Engineer: The target is a DUF1844 domain-containing protein from Candidatus Thermoplasmatota.

Target sequence: MVEETNKKQKTDTPKQDTTSKSPKSYTINEVFKITDDFFHLVKEKEYPIGAFVHGLILTLELTQKSYQIPPQQLAEIKRDCRRYVEEIIRLNNLKKSSDLKKE

Starting minibinder sequence: SSESAEELLERFLSGENVPEMYLYVGMLFLREGSEEGDEDQIEEAIDLLRNFADRAEEEEPEMSRVVREFIDSGDYSEEAARRFIEEMESLL

The two are predicted to dock like this:
């Protein structure tokens, strides 16, 4: 039996456990593609914006319950997404200020 | 001044491809990754920036060209990333 060798192999990487984050199973580019697909869907189906927002929130709640996503993990994702949006807004405001100066 | 999230959302929902999302978050990831020496985050940043350049080629050809030149340089050091980000912010 070589199972003991495998166990020792697993214990030989303590640095990975203390310094590295677990790799994500997806990339931010995949997230943006899904976001873009949502925007195209809203445009194609002509959903009222309020219904779209409500439907997204309902979908998130159903998904969280169905996959048993830990609430702490969801909060971290939400915080990350807020940070992305805040940067988008900041740079968009910088662009608008620059455009006004060109007059 | 803070433009509302509603105005930003309506711009995205106007049916235009919004390449600025790839640019802005790509620059954020690049700054953070280069400062921390996080090669995986830098690679994600480069992918975001490439998506921007591809999507913005017709509407923002100068910015698209600058982004492609940075990607093609292969120099993603903190200093090079900082200079690139400053150049892009000046082009906004």
């Amino acid at each position: 039996m070589v199972e003991e060798t495998n166990k020792k192999q697993k214990t030989d990487t303590p640095k990975q456990d203390t310094t590295s984050k677990s790799p994500k199973s997806y990339t931010i580019n995949e997230v943006f593609k899904i976001t873009d697909d949502f925007f195209h869907l809203v445009k194609e189906k002509e959903y009222p914006i309020g219904a779209f927002v409500h439907g997204l929130i309902l979908t998130l709640e159903l998904t969280q319950k169905s996959y048993q996503i830990p609430p702490q993990q969801l909060a971290e994702i939400k915080r990350d997404c807020r940070r992305y949006v805040e940067e988008i807004i900041r740079l968009n405001n910088l662009k608008k200020s620059s455009d006004l100066k060109k007059e | 001044s803070s433009e509302s999230a509603e105005e930003l959302l309506e711009r995205f929902l106007s049916g235009e491809n919004v390449p600025e999302m790839y640019l802005y978050v790509g620059m954020l990831f690049l700054r953070e990754g280069s400062e921390e020496g996080d090669e995986d985050q830098i690679e994600e940043a480069i992918d975001l920036l490439r998506n921007f350049a591809d999507r913005a080629e017709e509407e923002e050809p100068e910015m698209s060209r600058v982004v492609r030149e940075f990607i093609d340089s292969g120099d993603y050091s903190e200093e090079a990333a900082r200079r690139f980000i400053e150049e892009m912010e000046s082009l906004l």

Analyst: All structures and binding outcomes here are computed predictions, and none has been measured.

Engineer: The first step is L92→D in the binder. What is the predicted effect on binding?

Analyst: Decline. The binder's terminal L92 rests against target L91 and K95 and makes a backbone hydrogen bond to S98. Aspartate probably suits that nonpolar contact poorly, but the variant cannot be placed reliably, so its contacts are unknown. The starting design remains the parent.

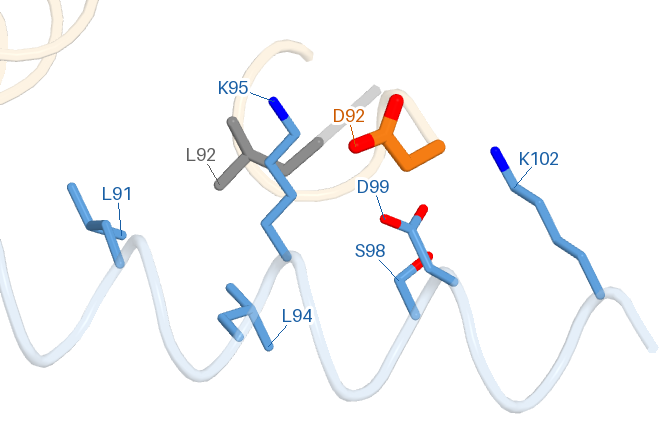
L92→D, with the variant overlaid on the parent's pose, showing the old side chain in gray, the new in orange, and target residues including L91, K95 and S98 in blue. Throughout, dashed lines are the polar contacts of just the one model drawn; only those that persist from model to model count as bonds in the text.

Engineer: Does F12→L weaken or strengthen the binder's grip?

Analyst: Neither, the predicted grip is essentially unchanged. Both side chains reach from the binder's first helix to target F39, so an aromatic ring seems unnecessary. Binder S4 and A5 gain contacts with target N92 and I89, while binder E89 loses target L94. The change is not kept.

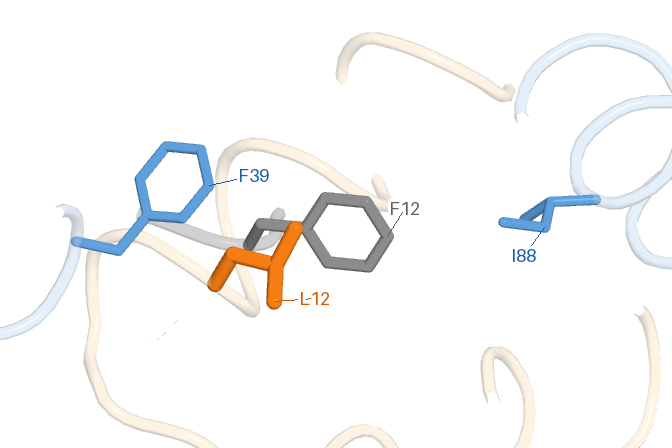
F12→L beside target F39 and I88.

Engineer: Is the binder worse than the parent after L13→I/V18→R?

Analyst: No, it is predicted to bind better. Binder position 13 keeps target F39 and V42 and trades I49 for K43. In the second helix, where V18 has no stable contact, R18 lies against target F39 and forms a salt bridge with D36. Binder R55 also pairs with that aspartate. Arginine's long stem and positive tip plausibly suit a ring beside an acid, though neither change is tested alone. Both enter the parent.

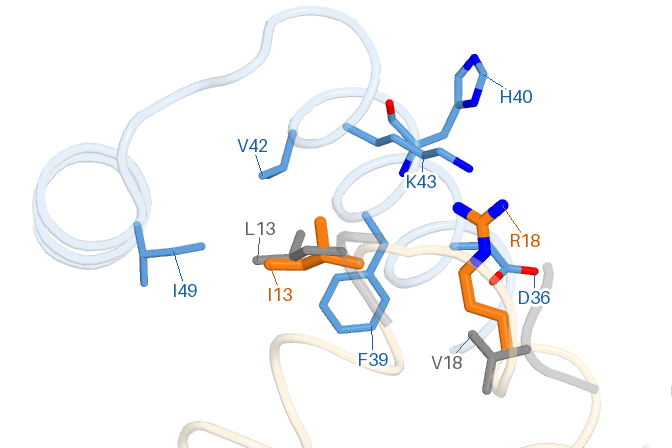
L13→I/V18→R with target D36, F39, V42, K43 and I49.

Engineer: After I42→V, does the binder attach better?

Analyst: No, the modelled attachment is about as before. Neither residue at this third-helix position holds on to the target, which may be why removing a methyl group matters little. The parent keeps I42.

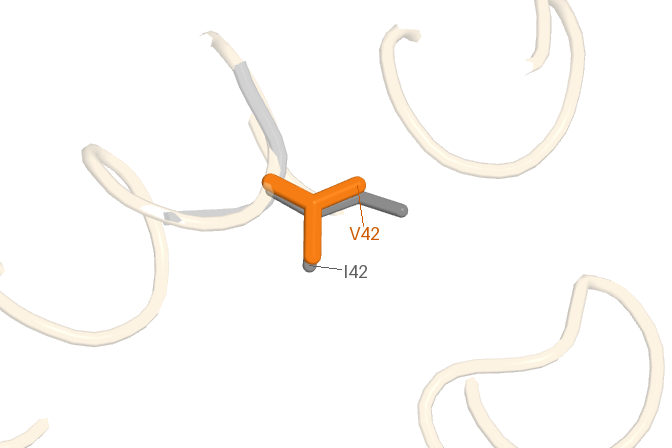
I42→V, with no target residue near enough to show.

Engineer: What verdict describes the expected effect of S2→P on binding?

Analyst: None. S2, in the binder's opening loop, only grazes target N93, and proline makes no lasting contact. There seems little to lose here, and S2 stays.

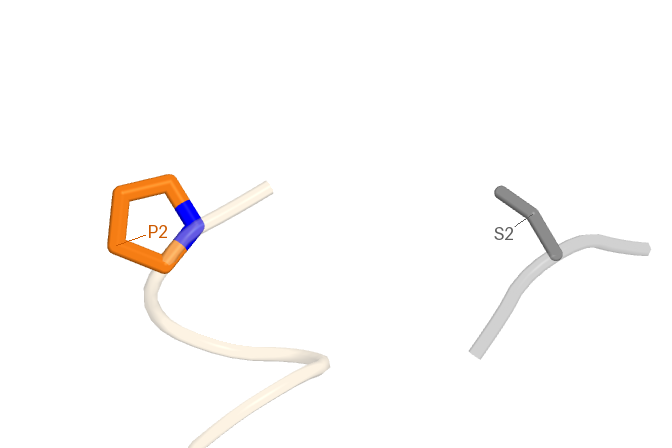
S2→P, with the parent overlaid on the new pose and no target residue in range.

Engineer: Does E36→Y/D47→L loosen or tighten the hold?

Analyst: Neither, the computed hold is much the same. Binder position 36 has no persistent partner on the target either way, and position 47 just brushes target N29 as aspartate or leucine. The more hydrophobic side chains apparently find nothing to bury against, and neither is kept.

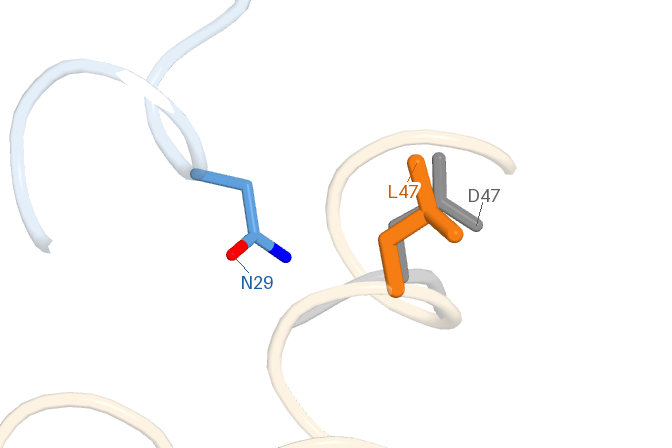
D47→L beside target N29.

Engineer: Does R31→K make a worse binder than the parent?

Analyst: No, it is expected to bind about the same. Binder R31 forms a salt bridge with target E87 but also sits near the positive target R90. Lysine engages neither, so losing an attraction may be offset by relieving a repulsion. The bridge from binder R55 to target D36 also disappears. The parent retains R31.

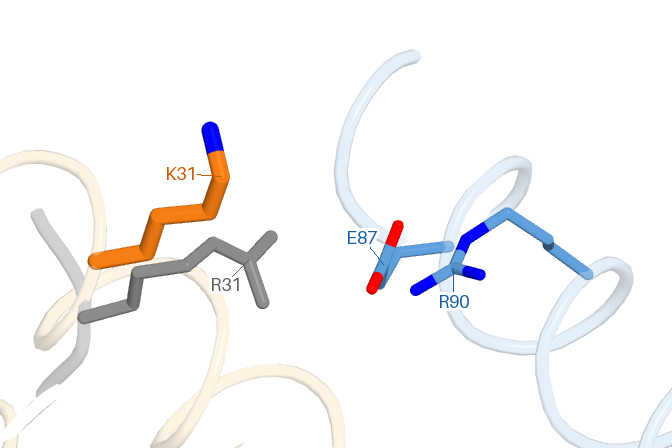
R31→K with target E87 and R90.

Engineer: Does the binder attach better with N51→S?

Analyst: Yes, it is predicted to attach better. Both residues hydrogen-bond to target N29 from the third helix. With serine, binder D47 also settles against N29 and adds hydrogen bonds, including one through the backbone. The shorter side chain may let the helix approach more closely. S51 is carried forward.

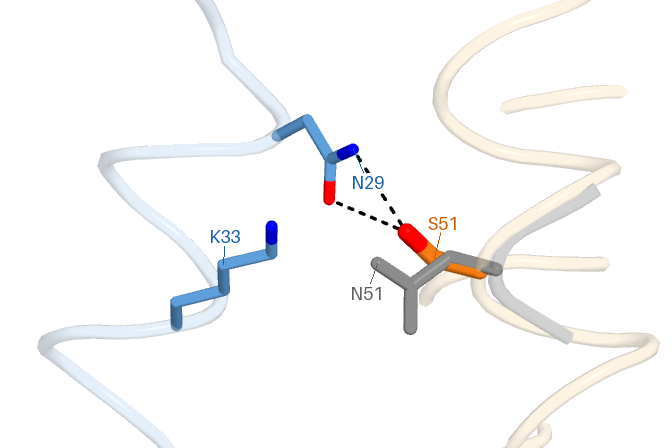
N51→S near target N29 and K33.

Engineer: Give me a verdict on the predicted binding consequence of S14→P.

Analyst: Decline. Binder S14 makes a backbone hydrogen bond to target K43, which proline loses. Binder L8, F12 and I13 also lose their packing with target I89, F39 and V42, respectively. Proline restricts the backbone and lacks an amide hydrogen, so it probably disturbs how the first helix sits. S14 stays.

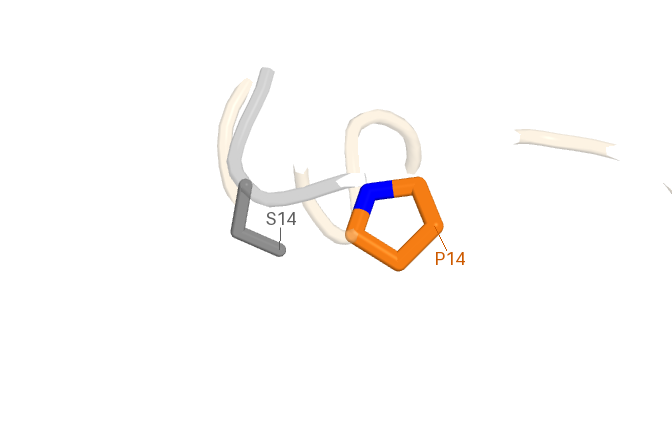
S14→P, with the parent overlaid on the new pose and no target residue close enough to draw.

Engineer: Is the grip weaker or stronger with F12→L/E60→D?

Analyst: Stronger, by prediction. Binder L12 keeps target F39 but gives up the contact F12 has with I88 in this parent. Shortening binder loop residue 60 removes a glancing contact with target K95. Binder M21 shifts from target T35 to F39, and binder D47 loses its hydrogen bonds to target N29.

These contacts do not clearly explain the gain. F12→L alone is neutral on an earlier parent and E60→D is never isolated, so neither gets sole credit. Both join the parent.

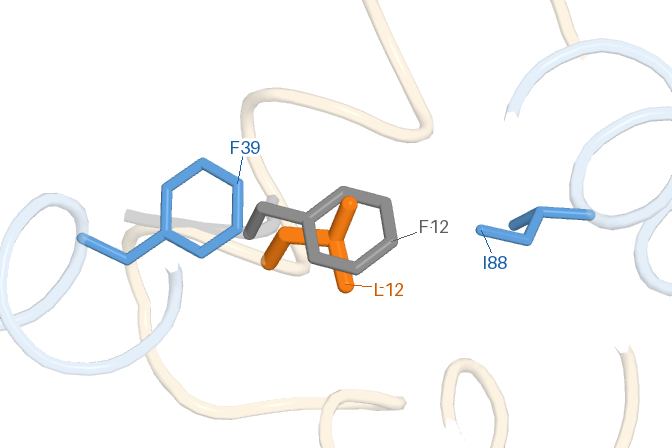
F12→L next to target F39 and I88.

Engineer: Is I13→P/F29→Y a worse binder than the parent?

Analyst: Yes, its predicted binding is far worse. Binder position 13 leaves target F39, V42 and K43 for I88 and N92. Binder S14 loses its bond to target K43, and binder M21 loses target F39. Binder Y29 preserves the packing against target I28 and Y84 and adds a hydrogen bond to Y84. Proline displacing the first helix is a plausible cause, although the two changes are not separated. Both are dropped.

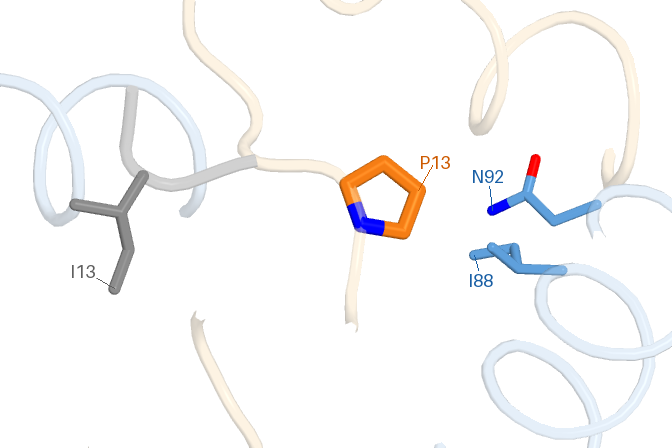
I13→P with target I88 and N92, the parent overlaid on the new pose.

Engineer: Does S2→Y/S14→T improve attachment?

Analyst: No, the binder is modelled to attach less well. Its Y2 finds no regular partner. T14 loses the backbone hydrogen bond to target K43 and only skims that residue, while binder I13 loses K43 too. Threonine's branch near the backbone may fit poorly here, though a role for Y2 cannot be excluded. The parent keeps both serines.

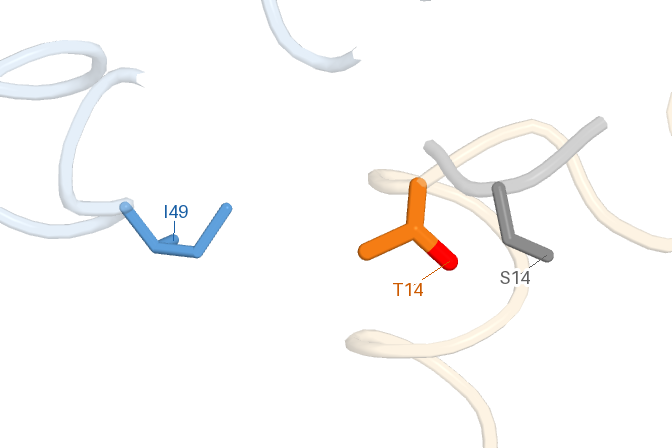
S14→T near target I49, with the parent overlaid on the new pose.

Engineer: What is the computed effect of E3→M on binding?

Analyst: None. Binder E3 hydrogen-bonds to target N92 and leans on K96. Methionine packs against N92 instead, and the backbone bond to target N93 survives. Binder E7 gains a salt bridge with target K96, so the exchanges may balance. E3 stays.

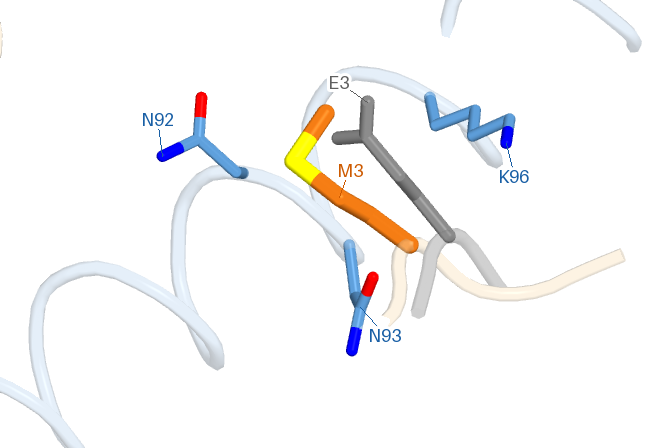
E3→M with target N92, N93 and K96.

Engineer: Does R18→E/E44→Q weaken or strengthen the grip?

Analyst: It weakens the predicted grip. Binder position 18 loses target F39 and becomes negative in the region of target D36. Binder Q44 keeps the hydrogen bond to the backbone of target I28, but loses E44's salt bridge with target K24 and its packing against T27. Either change could spoil the charge match, and neither is kept.

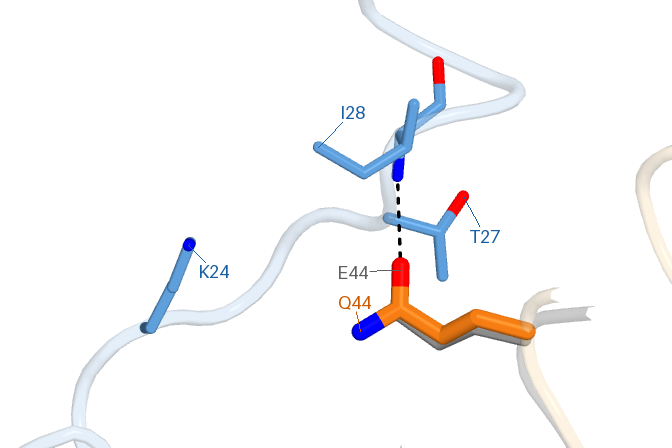
E44→Q with target K24, T27 and I28.

Engineer: Is the binder worse off after V25→I?

Analyst: No, its expected binding is about the same. Binder V25 sits among target F32, Y84 and I88. Isoleucine keeps those contacts and also reaches target E87, but valine seems to fill this hydrophobic patch well enough. The parent keeps V25.

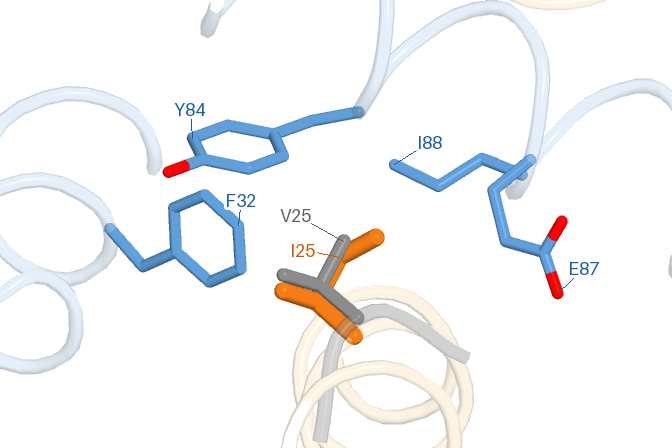
V25→I among target F32, Y84, E87 and I88.

Engineer: After N17→G, does the binder attach better than before?

Analyst: Yes, its predicted attachment is better. N17, in the loop between the binder's first two helices, hydrogen-bonds to target N92, whereas glycine has no sustained contact. Losing that bond does not explain the gain. Glycine may ease the turn and help the flanking helices settle, but that is conjecture. G17 is carried forward.

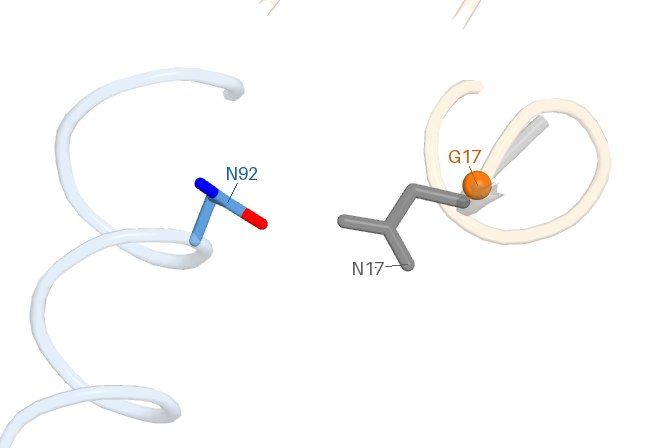
N17→G beside target N92.

Engineer: Sum up the predicted binding consequence of I13→Q/L28→M.

Analyst: Decline, and a large one. Binder Q13 keeps target F39 but loses V42 and K43, while binder M28 keeps target E87 and adds Y84. Binder E3 and R11 lose their hydrogen bonds around target N92 and N93, although binder D47 gains bonds to target N29. Polar glutamine probably suits the hydrophobic patch poorly, but methionine may contribute too. Neither is kept.

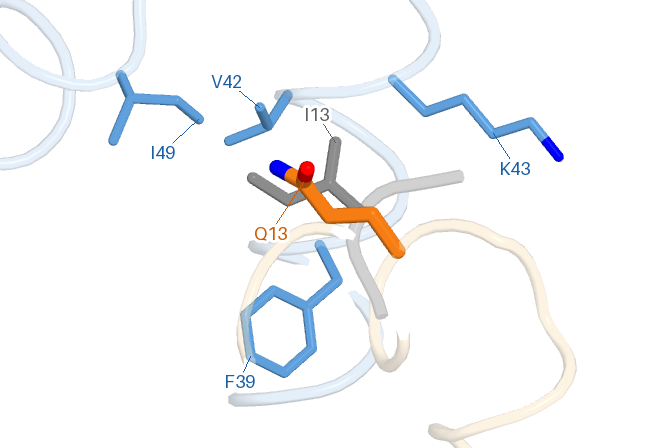
I13→Q with target F39, V42, K43 and I49.

Engineer: Does Y24→F/L91→M loosen or tighten the grip?

Analyst: Neither, the modelled grip is essentially unchanged. Either ring at binder position 24 lies against target I88, L91 and N92, suggesting the hydroxyl is dispensable. The binder's own position 91 loses a faint contact with target K102, and binder L92 picks up target L94. The parent is unchanged.

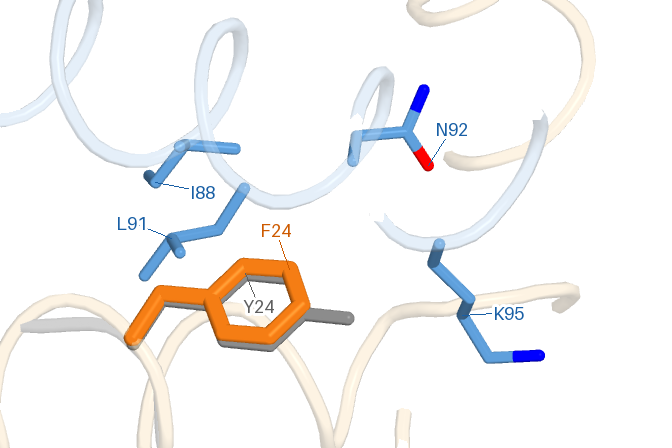
Y24→F with target I88, L91, N92 and K95.

Engineer: Which design comes out best overall?

Analyst: The one carrying F12→L/L13→I/N17→G/V18→R/N51→S/E60→D. It is predicted to bind far better than the starting design, and its interface is modelled with confidence.

Final sequence: SSESAEELLERLISGEGRPEMYLYVGMLFLREGSEEGDEDQIEEAIDLLRSFADRAEEEDPEMSRVVREFIDSGDYSEEAARRFIEEMESLL

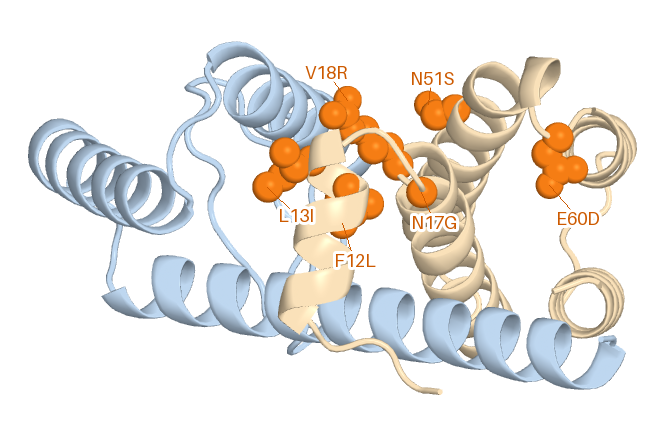
The whole final complex, with the target pale blue, the binder pale orange and side chains that differ from the start as orange spheres.

Engineer: What does this target want from a binder?

Analyst: The predictions favor a hydrophobic face covering two patches. Binder L9, L12 and I13 gather around target F39, with I13 extending to V42 and K43. Binder M21, Y24, V25, F29 and L48 cover the surface formed by target I28, F32, Y84, I88 and L91. Similar nonpolar side chains are tolerated: leucine or phenylalanine at binder position 12, tyrosine or phenylalanine at 24, and valine or isoleucine at 25.

Around that face, they favor matched polar partners. Binder R55, E32, D38 and E89 pair with target D36, R83, K21 and R90, respectively, although none of these is varied directly. The preferred binder also has arginine at 18 against target F39, glutamate at 44 bonding to the backbone of target I28, a small serine at 51 facing target N29, and glycine in the loop at 17. An extra contact does not by itself mean better predicted binding.

They disfavor proline at binder position 14, where serine's backbone holds target K43, and aspartate in place of the binder's terminal leucine. On the evidence of paired changes only, they also argue against proline or glutamine at binder position 13, threonine at 14, and reversing the charge at 18 while removing it at 44.